An arginine sits on a helix of the bacterial transcriptional regulator NmtR, next to a glutamate and a few residues ahead of a β-strand. This patch is where our binder, a nanobody, is placed. All complexes here are models, and every binding outcome is a prediction drawn from them, not a measurement.

The target, NmtR: MATEPGTQGGCAGLLKILADETRLAVVRQLMDGPKHVGDINASLELEQSLLSHHLKVLREAGLVLSRRDGKAVLYSLAPEYRSSLPGEAIDLGCCLISFDDITG

The starting nanobody: DVQLVESGGGLVQAGGSLGLSCAASGTLSNIVKMGWYRQAPGKQREMVATSDILGSIRYADSAKGRFTISRDNAKNTVYLQMNSLKPEDTAVYYCNYLLTEDDGESVFYWGQGTQVTVSS

Computed backbone of the complex, before any changes:
Amino acid sequence: MATEPGTQGGCAGLLKILADETRLAVVRQLMDGPKHVGDINASLELEQSLLSHHLKVLREAGLVLSRRDGKAVLYSLAPEYRSSLPGEAIDLGCCLISFDDITG
Amino acid sequence: DVQLVESGGGLVQAGGSLGLSCAASGTLSNIVKMGWYRQAPGKQREMVATSDILGSIRYADSAKGRFTISRDNAKNTVYLQMNSLKPEDTAVYYCNYLLTEDDGESVFYWGQGTQVTVSS
């Protein structure tokens, strides 16, 4: 990856954040709509502090938003990253990540 | 408790330029993203330009090549320089900050908006 100051480095920065199996899995789940932390962790089965770390990284990058919902925390994909195209994809603005999972 | 105050809007002829500024005050820990949005009459609010904590800048297609977002971290101020203005740029322009609060909540703060009118 080129290291050019002043270019649109956001795509590279966002790609680095998404180049993690756990964070990618979290974002994919949130394409279906908001989920509580427990629902996100149902399939991931991570230790709570580790999941919290990944969620913090995503939140601080602006990829996900968090909102308190009673005693639980609700996470959602930031709306600018939702693709307008049919299918499962993340629109980073400079590029589109399409997932190859064609499940019936 | 964050307050955002926009300034710099006004009436300008097509082809002209305007510079907007947004001064932020209050507790500004854990800034995630800041930017400019606009809303024309009868339309939805749309992103114009954003700058995130990683230094990534994103422009709407309608703004690319004409608008420049920048910021002065020491003054907690974000700017939008708008050149080659067109009548379709007429809108209320809003400054926006996205913060993560101490409890981990994502909170958007919006300014009151500043009117930009571009006459043909």

Residues are numbered sequentially along each chain, not by an antibody scheme. Each mutant carries one swap in the binder and is compared with the reference, the best design so far.

## Glutamine at 105

The binder's Glu105, in CDR3, lies against the target's Arg67 and Arg68 and hydrogen-bonds to the Arg68 backbone. What happens when E105Q removes its charge?

Result: Predicted binding is essentially unchanged, and the reference stays. Glutamine keeps the same contacts, so the negative charge seems dispensable even beside two arginines.

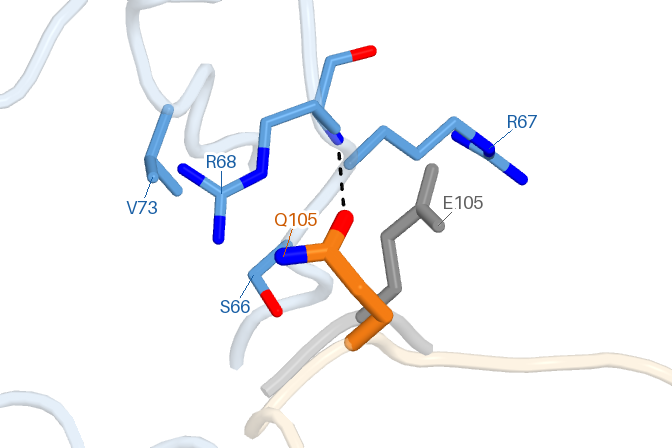
E105Q beside the target's Ser66, Arg67, Arg68 and Val73, with the old side chain gray, the new one orange and target residues blue. Dashes in these pictures mark polar contacts in a single prediction; a bond that most other predictions lack is treated as absent in the text.

## Arginine at 108

Phe108, also in CDR3, rests on Leu65 of the target's strand. How does F108R fare?

Result: The swap is predicted to weaken binding and is dropped. The mutant has no reliable modeled pose, but a charged group is probably a poor cover for leucine.

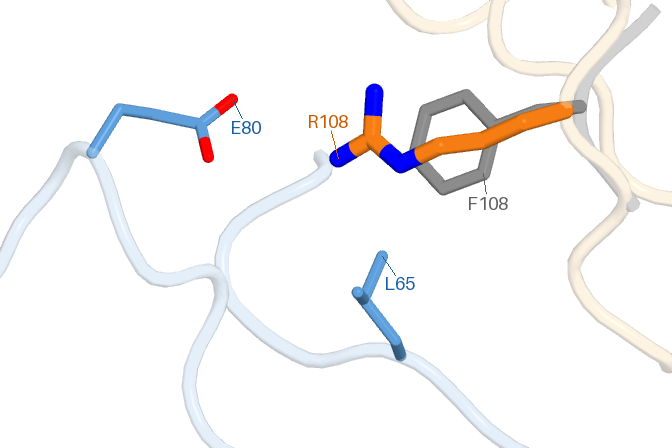
F108R with the target's Leu65 and Glu80.

## Isoleucine at 54

In CDR2, Leu54 only grazes Gly13 and Ile17 of a target helix. Does moving the side chain's branch, with L54I, matter?

Result: The mutant scores level with the reference and is not kept. Isoleucine meets the target's Gly13 and Ala61, and the binder's Ser56 reaches target Leu14, to no evident benefit.

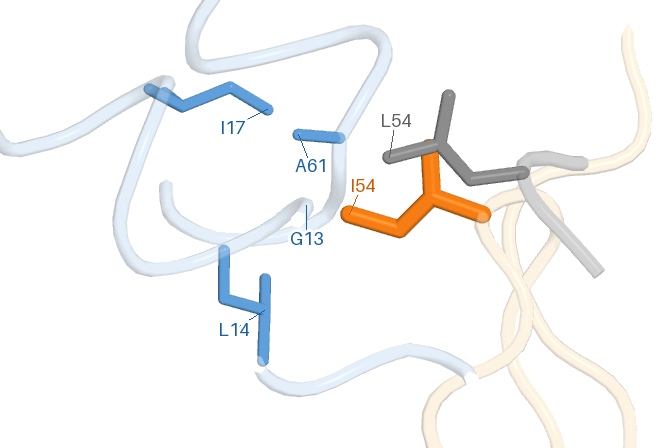
L54I among the target's Gly13, Leu14, Ile17 and Ala61.

## Tyrosine at 54

L54Y puts an aromatic ring in place of that same lightly engaged leucine. What does the extra bulk do?

Result: Predicted binding holds steady, and leucine stays. Tyrosine leans on the target's Ala61, while the binder's Arg58 picks up target Glu80. The position appears to accommodate several shapes.

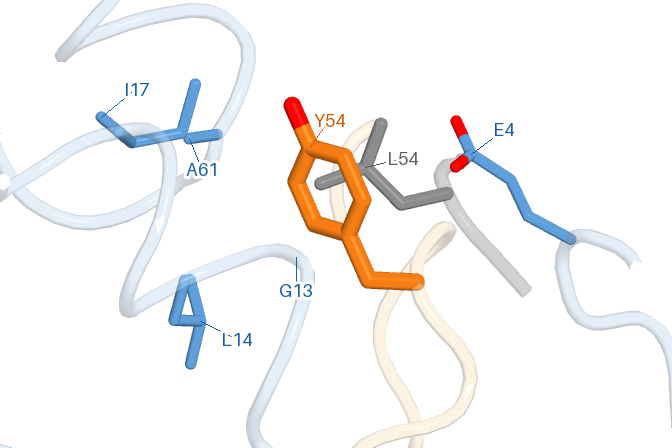
L54Y with the target's Gly13, Leu14, Ile17 and Ala61.

## Serine at 32

Val32, in CDR1, sits against the target's Glu60. What should we expect from V32S, which offers that glutamate a hydroxyl?

Result: This mutant scores far below the reference and is discarded. No dependable pose emerges. Valine may be needed to cover the carbon stem of Glu60 or to brace its own loop.

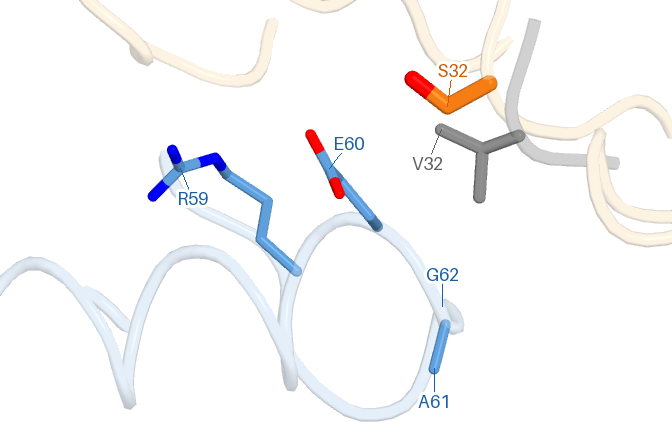
V32S near the target's Arg59, Glu60, Ala61 and Gly62.

## Tryptophan at 98

The binder's Leu98, in CDR3, touches target Leu65. What does L98W make of this hydrophobic contact?

Result: It is predicted to weaken binding sharply, so leucine remains. The mutant cannot be placed with confidence. The likeliest explanation is that the double ring is too large for the space.

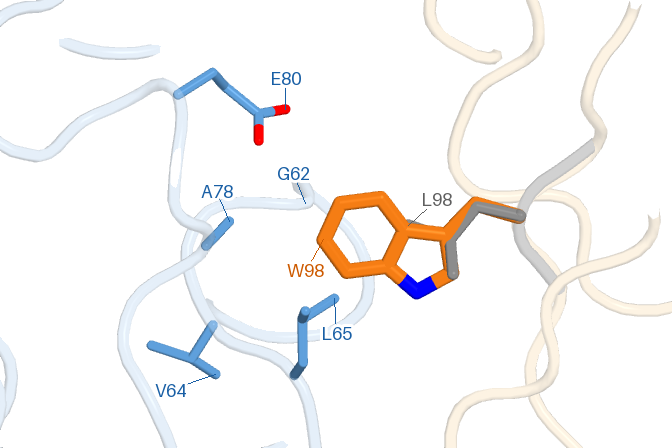
L98W laid onto the earlier design's pose, with the target's Val64, Leu65 and Glu80.

## Aspartate at 104

The backbone of Gly104, in CDR3, hydrogen-bonds to the target's Arg59 and Ser66. G104D adds an acid near that arginine. Which way does it go?

Result: The mutant falls far below the reference and is set aside. Its pose is uncertain. Glycine allows close approaches and unusual backbone angles, and the loop may need either.

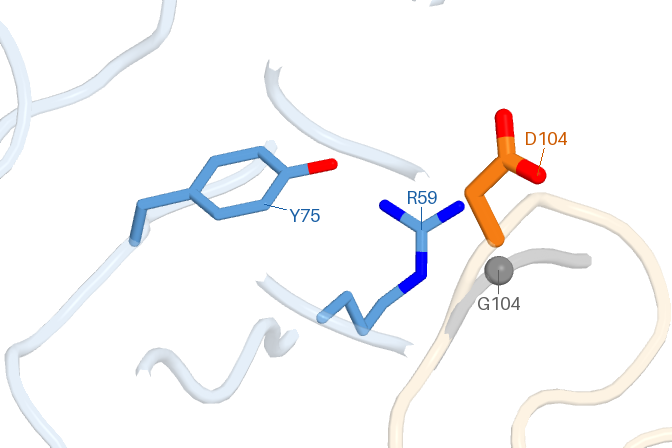
G104D with the target's Arg59 and Tyr75.

## Valine at 100

Thr100, in CDR3, lies against the target's Arg59. T100V exchanges its hydroxyl for a methyl. How much can one small group matter?

Result: The swap is predicted to strengthen binding greatly, and this mutant becomes the reference. Valine still rests on Arg59. Elsewhere, the binder's Lys33 hydrogen-bonds to target Tyr81, its Ser56 meets target Leu14, and its Ile57 pairs backbones with target Gly9. Arginine has a long hydrocarbon stem, and valine probably covers it without the cost of burying a hydroxyl.

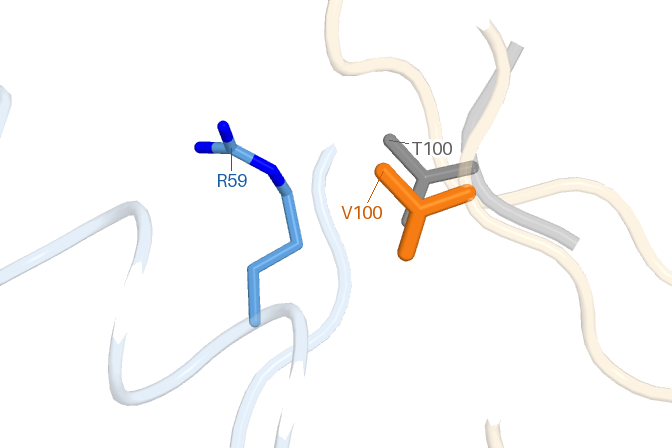
T100V against the target's Arg59.

## Proline at 105

In the new reference, the binder's Glu105 still lies on target Arg67. What follows if E105P locks its backbone into a ring?

Result: Binding is predicted to weaken a great deal, and the swap is rejected. Proline keeps the Arg67 contact, but the binder's Gly104 loses its hydrogen bonds to target Arg59 and Ser66. The binder's Asp102 also comes near the like-charged target Glu60, and its Ser56 leaves target Leu14. Since glutamine is tolerated here, a distorted loop is a likelier cause than the missing charge.

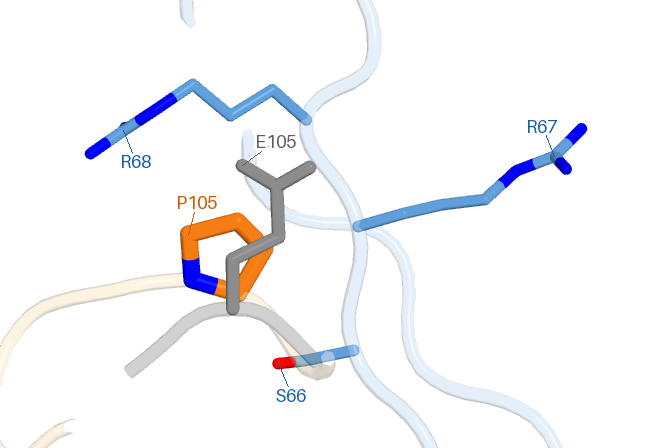
E105P alongside the target's Ser66, Arg67 and Arg68.

## Asparagine at 59

The binder's Tyr59, in CDR2, touches Gly6 in the target's N-terminal loop. What does the smaller, polar side chain of Y59N do?

Result: The mutant scores about even with the reference, which stands. Asparagine finds no lasting partner, and the backbone bond from binder Ile57 to target Gly9 disappears. Neither contact seems essential.

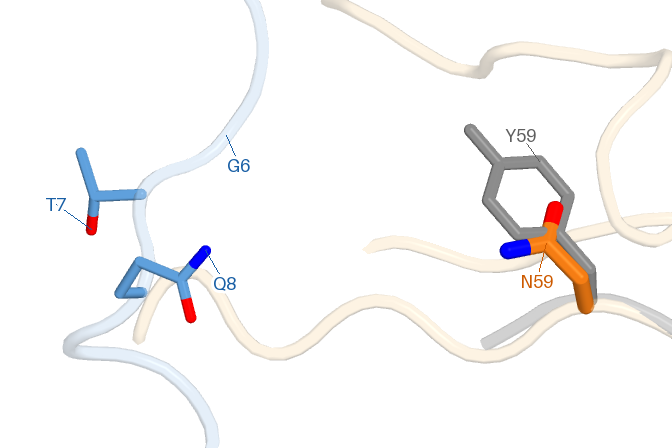
Y59N near the target's Gly6, Thr7 and Gln8.

## Isoleucine at 59

Y59I replaces the same tyrosine, over target Gly6, with a branched hydrocarbon. Does nonpolar character count here?

Result: There is no real change in predicted binding, so tyrosine stays. Isoleucine makes no persistent contact, though the binder's Arg58 gains a hydrogen bond to the backbone of target Leu92. This glycine-rich target loop may be too flexible to discriminate among side chains.

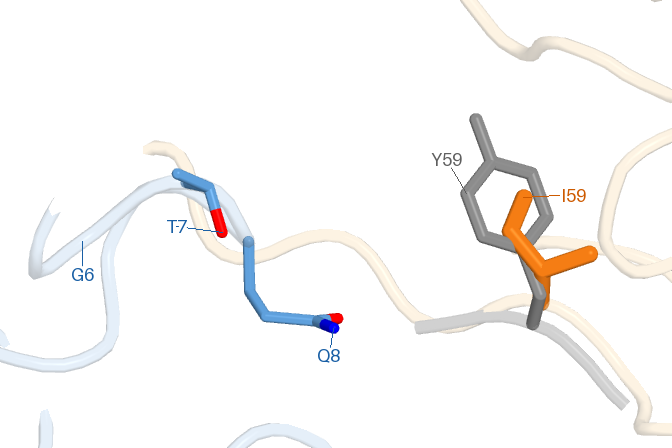
Y59I near the target's Gly6, Thr7 and Gln8.

## Leucine at 30

Asn30, in CDR1, has no stable contact with the target. What comes of making it hydrophobic with N30L?

Result: The mutant scores above the reference and takes its place, carrying T100V along. Leucine settles on the target's Glu60, which the binder's Val32 also touches. It probably extends the nonpolar cover over the glutamate's stem.

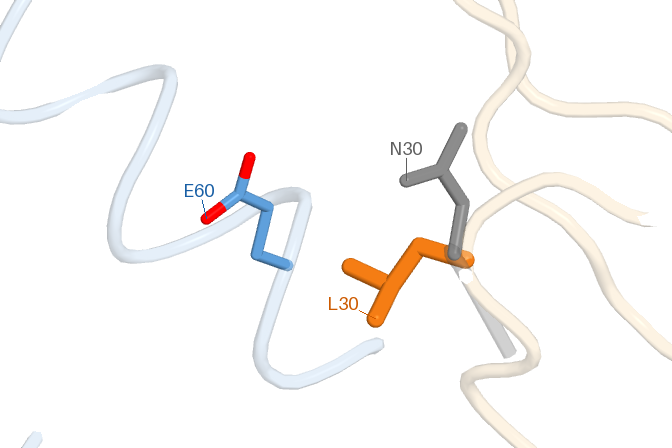
N30L beside the target's Glu60.

## Phenylalanine at 100

The binder's Val100 rests on target Arg59. Aromatic rings often stack on arginine, so how does V100F compare?

Result: It scores far below the reference, and valine is retained. The ring touches both Arg59 and Glu60 of the target, while the binder's Ile57 reaches target Gly6 and its Glu105 meets target Arg68. These added contacts do not explain the loss, though the position may suit only a compact nonpolar group.

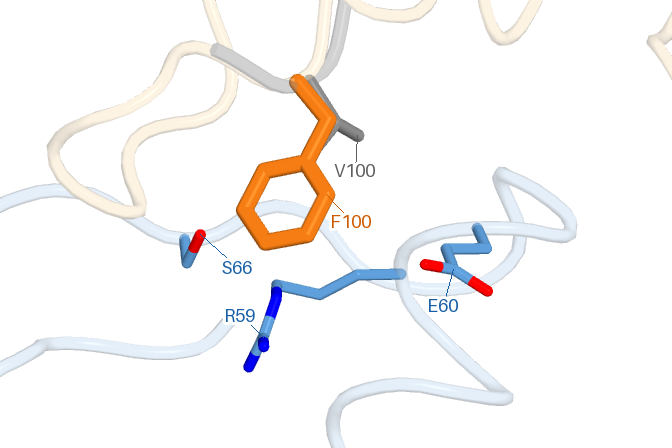
V100F with the target's Arg59, Glu60 and Ser66.

## Threonine at 57

Ile57, in CDR2, bonds backbone to backbone with the target's Gly9. Does the hydroxyl of I57T make a difference?

Result: Predicted binding barely moves, and the swap is not adopted. Threonine reaches the Gly9 backbone through its side chain instead, apparently an even trade.

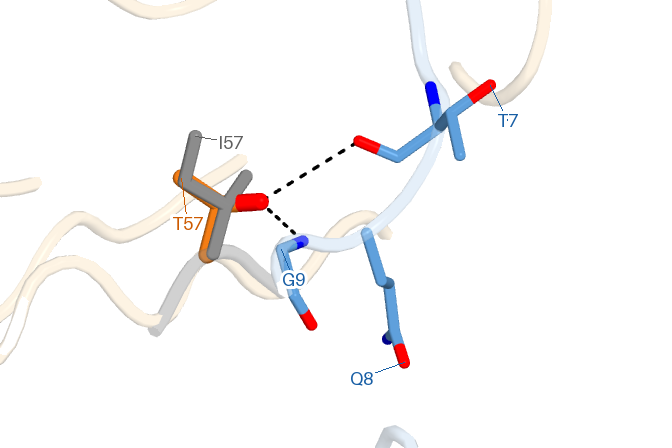
I57T beside the target's Thr7, Gln8 and Gly9.

## Histidine at 106

Ser106, in CDR3, lies on the target's Leu65 and hydrogen-bonds to the backbone of target Ser66 through both its own backbone and its hydroxyl. Histidine can form hydrogen bonds too, so what of S106H?

Result: The swap is predicted to weaken binding severely, and serine stays. No trustworthy pose is found. The ring probably cannot fit where the hydroxyl tucks against the strand.

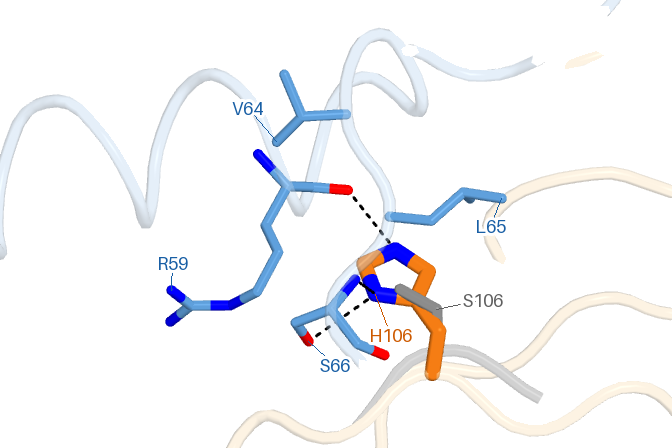
S106H with the target's Arg59, Val64, Leu65 and Ser66.

## Leucine at 105

The binder's Glu105 touches target Arg67 and hydrogen-bonds to the backbone of target Arg68. What happens with E105L, whose side chain has no polar atoms?

Result: The mutant scores on a par with the reference and is not taken up. Leucine loses that bond but spreads over the target's Ser66, Arg67, Arg68 and Val73, and the binder's Ser106 adds a hydrogen bond to target Ser66. Packing may offset the loss. Taken with glutamine and proline, this suggests that backbone shape matters more here than polarity.

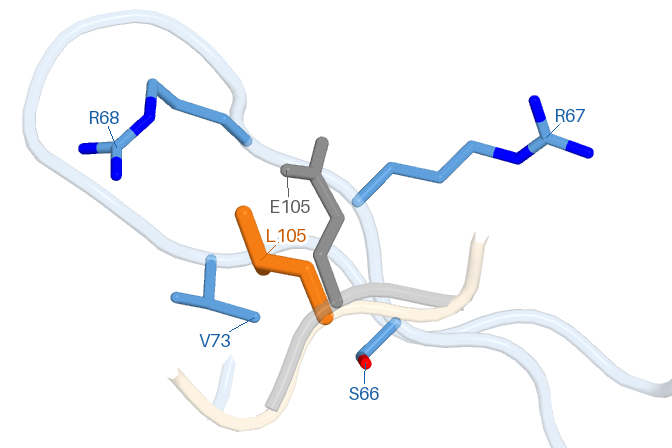
E105L against the target's Ser66, Arg67, Arg68 and Val73.

## What the target wants

The best design carries T100V and N30L. It scores far above the start, and its interface is modeled with confidence.

Its sequence: DVQLVESGGGLVQAGGSLGLSCAASGTLSLIVKMGWYRQAPGKQREMVATSDILGSIRYADSAKGRFTISRDNAKNTVYLQMNSLKPEDTAVYYCNYLLVEDDGESVFYWGQGTQVTVSS

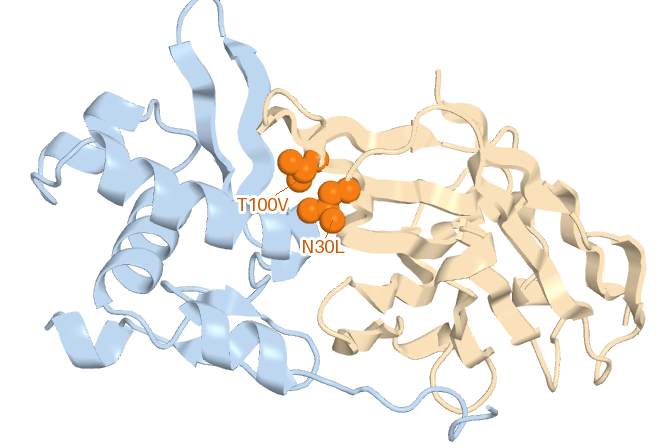
The whole final complex, with the target pale blue, the binder pale orange and the side chains that differ from the start as orange spheres.

The predictions favor modest nonpolar side chains against the target's charged helix residues: valine at binder position 100 on Arg59, and leucine at 30 and valine at 32 on Glu60. Along the target's strand, they favor Leu98 and Phe108 of the binder over Leu65, with its small Gly104 and Ser106 hydrogen-bonding to Ser66. The binder's Lys33 and Arg58 form modeled salt bridges with target Glu80 and Asp91, respectively, though neither was swapped.

Binder positions 54, 57 and 59 accept the alternatives tried, and 105 accepts glutamine or leucine. The predictions argue against bulky rings at 98, 100 and 106, serine at 32, aspartate at 104, proline at 105 and arginine at 108.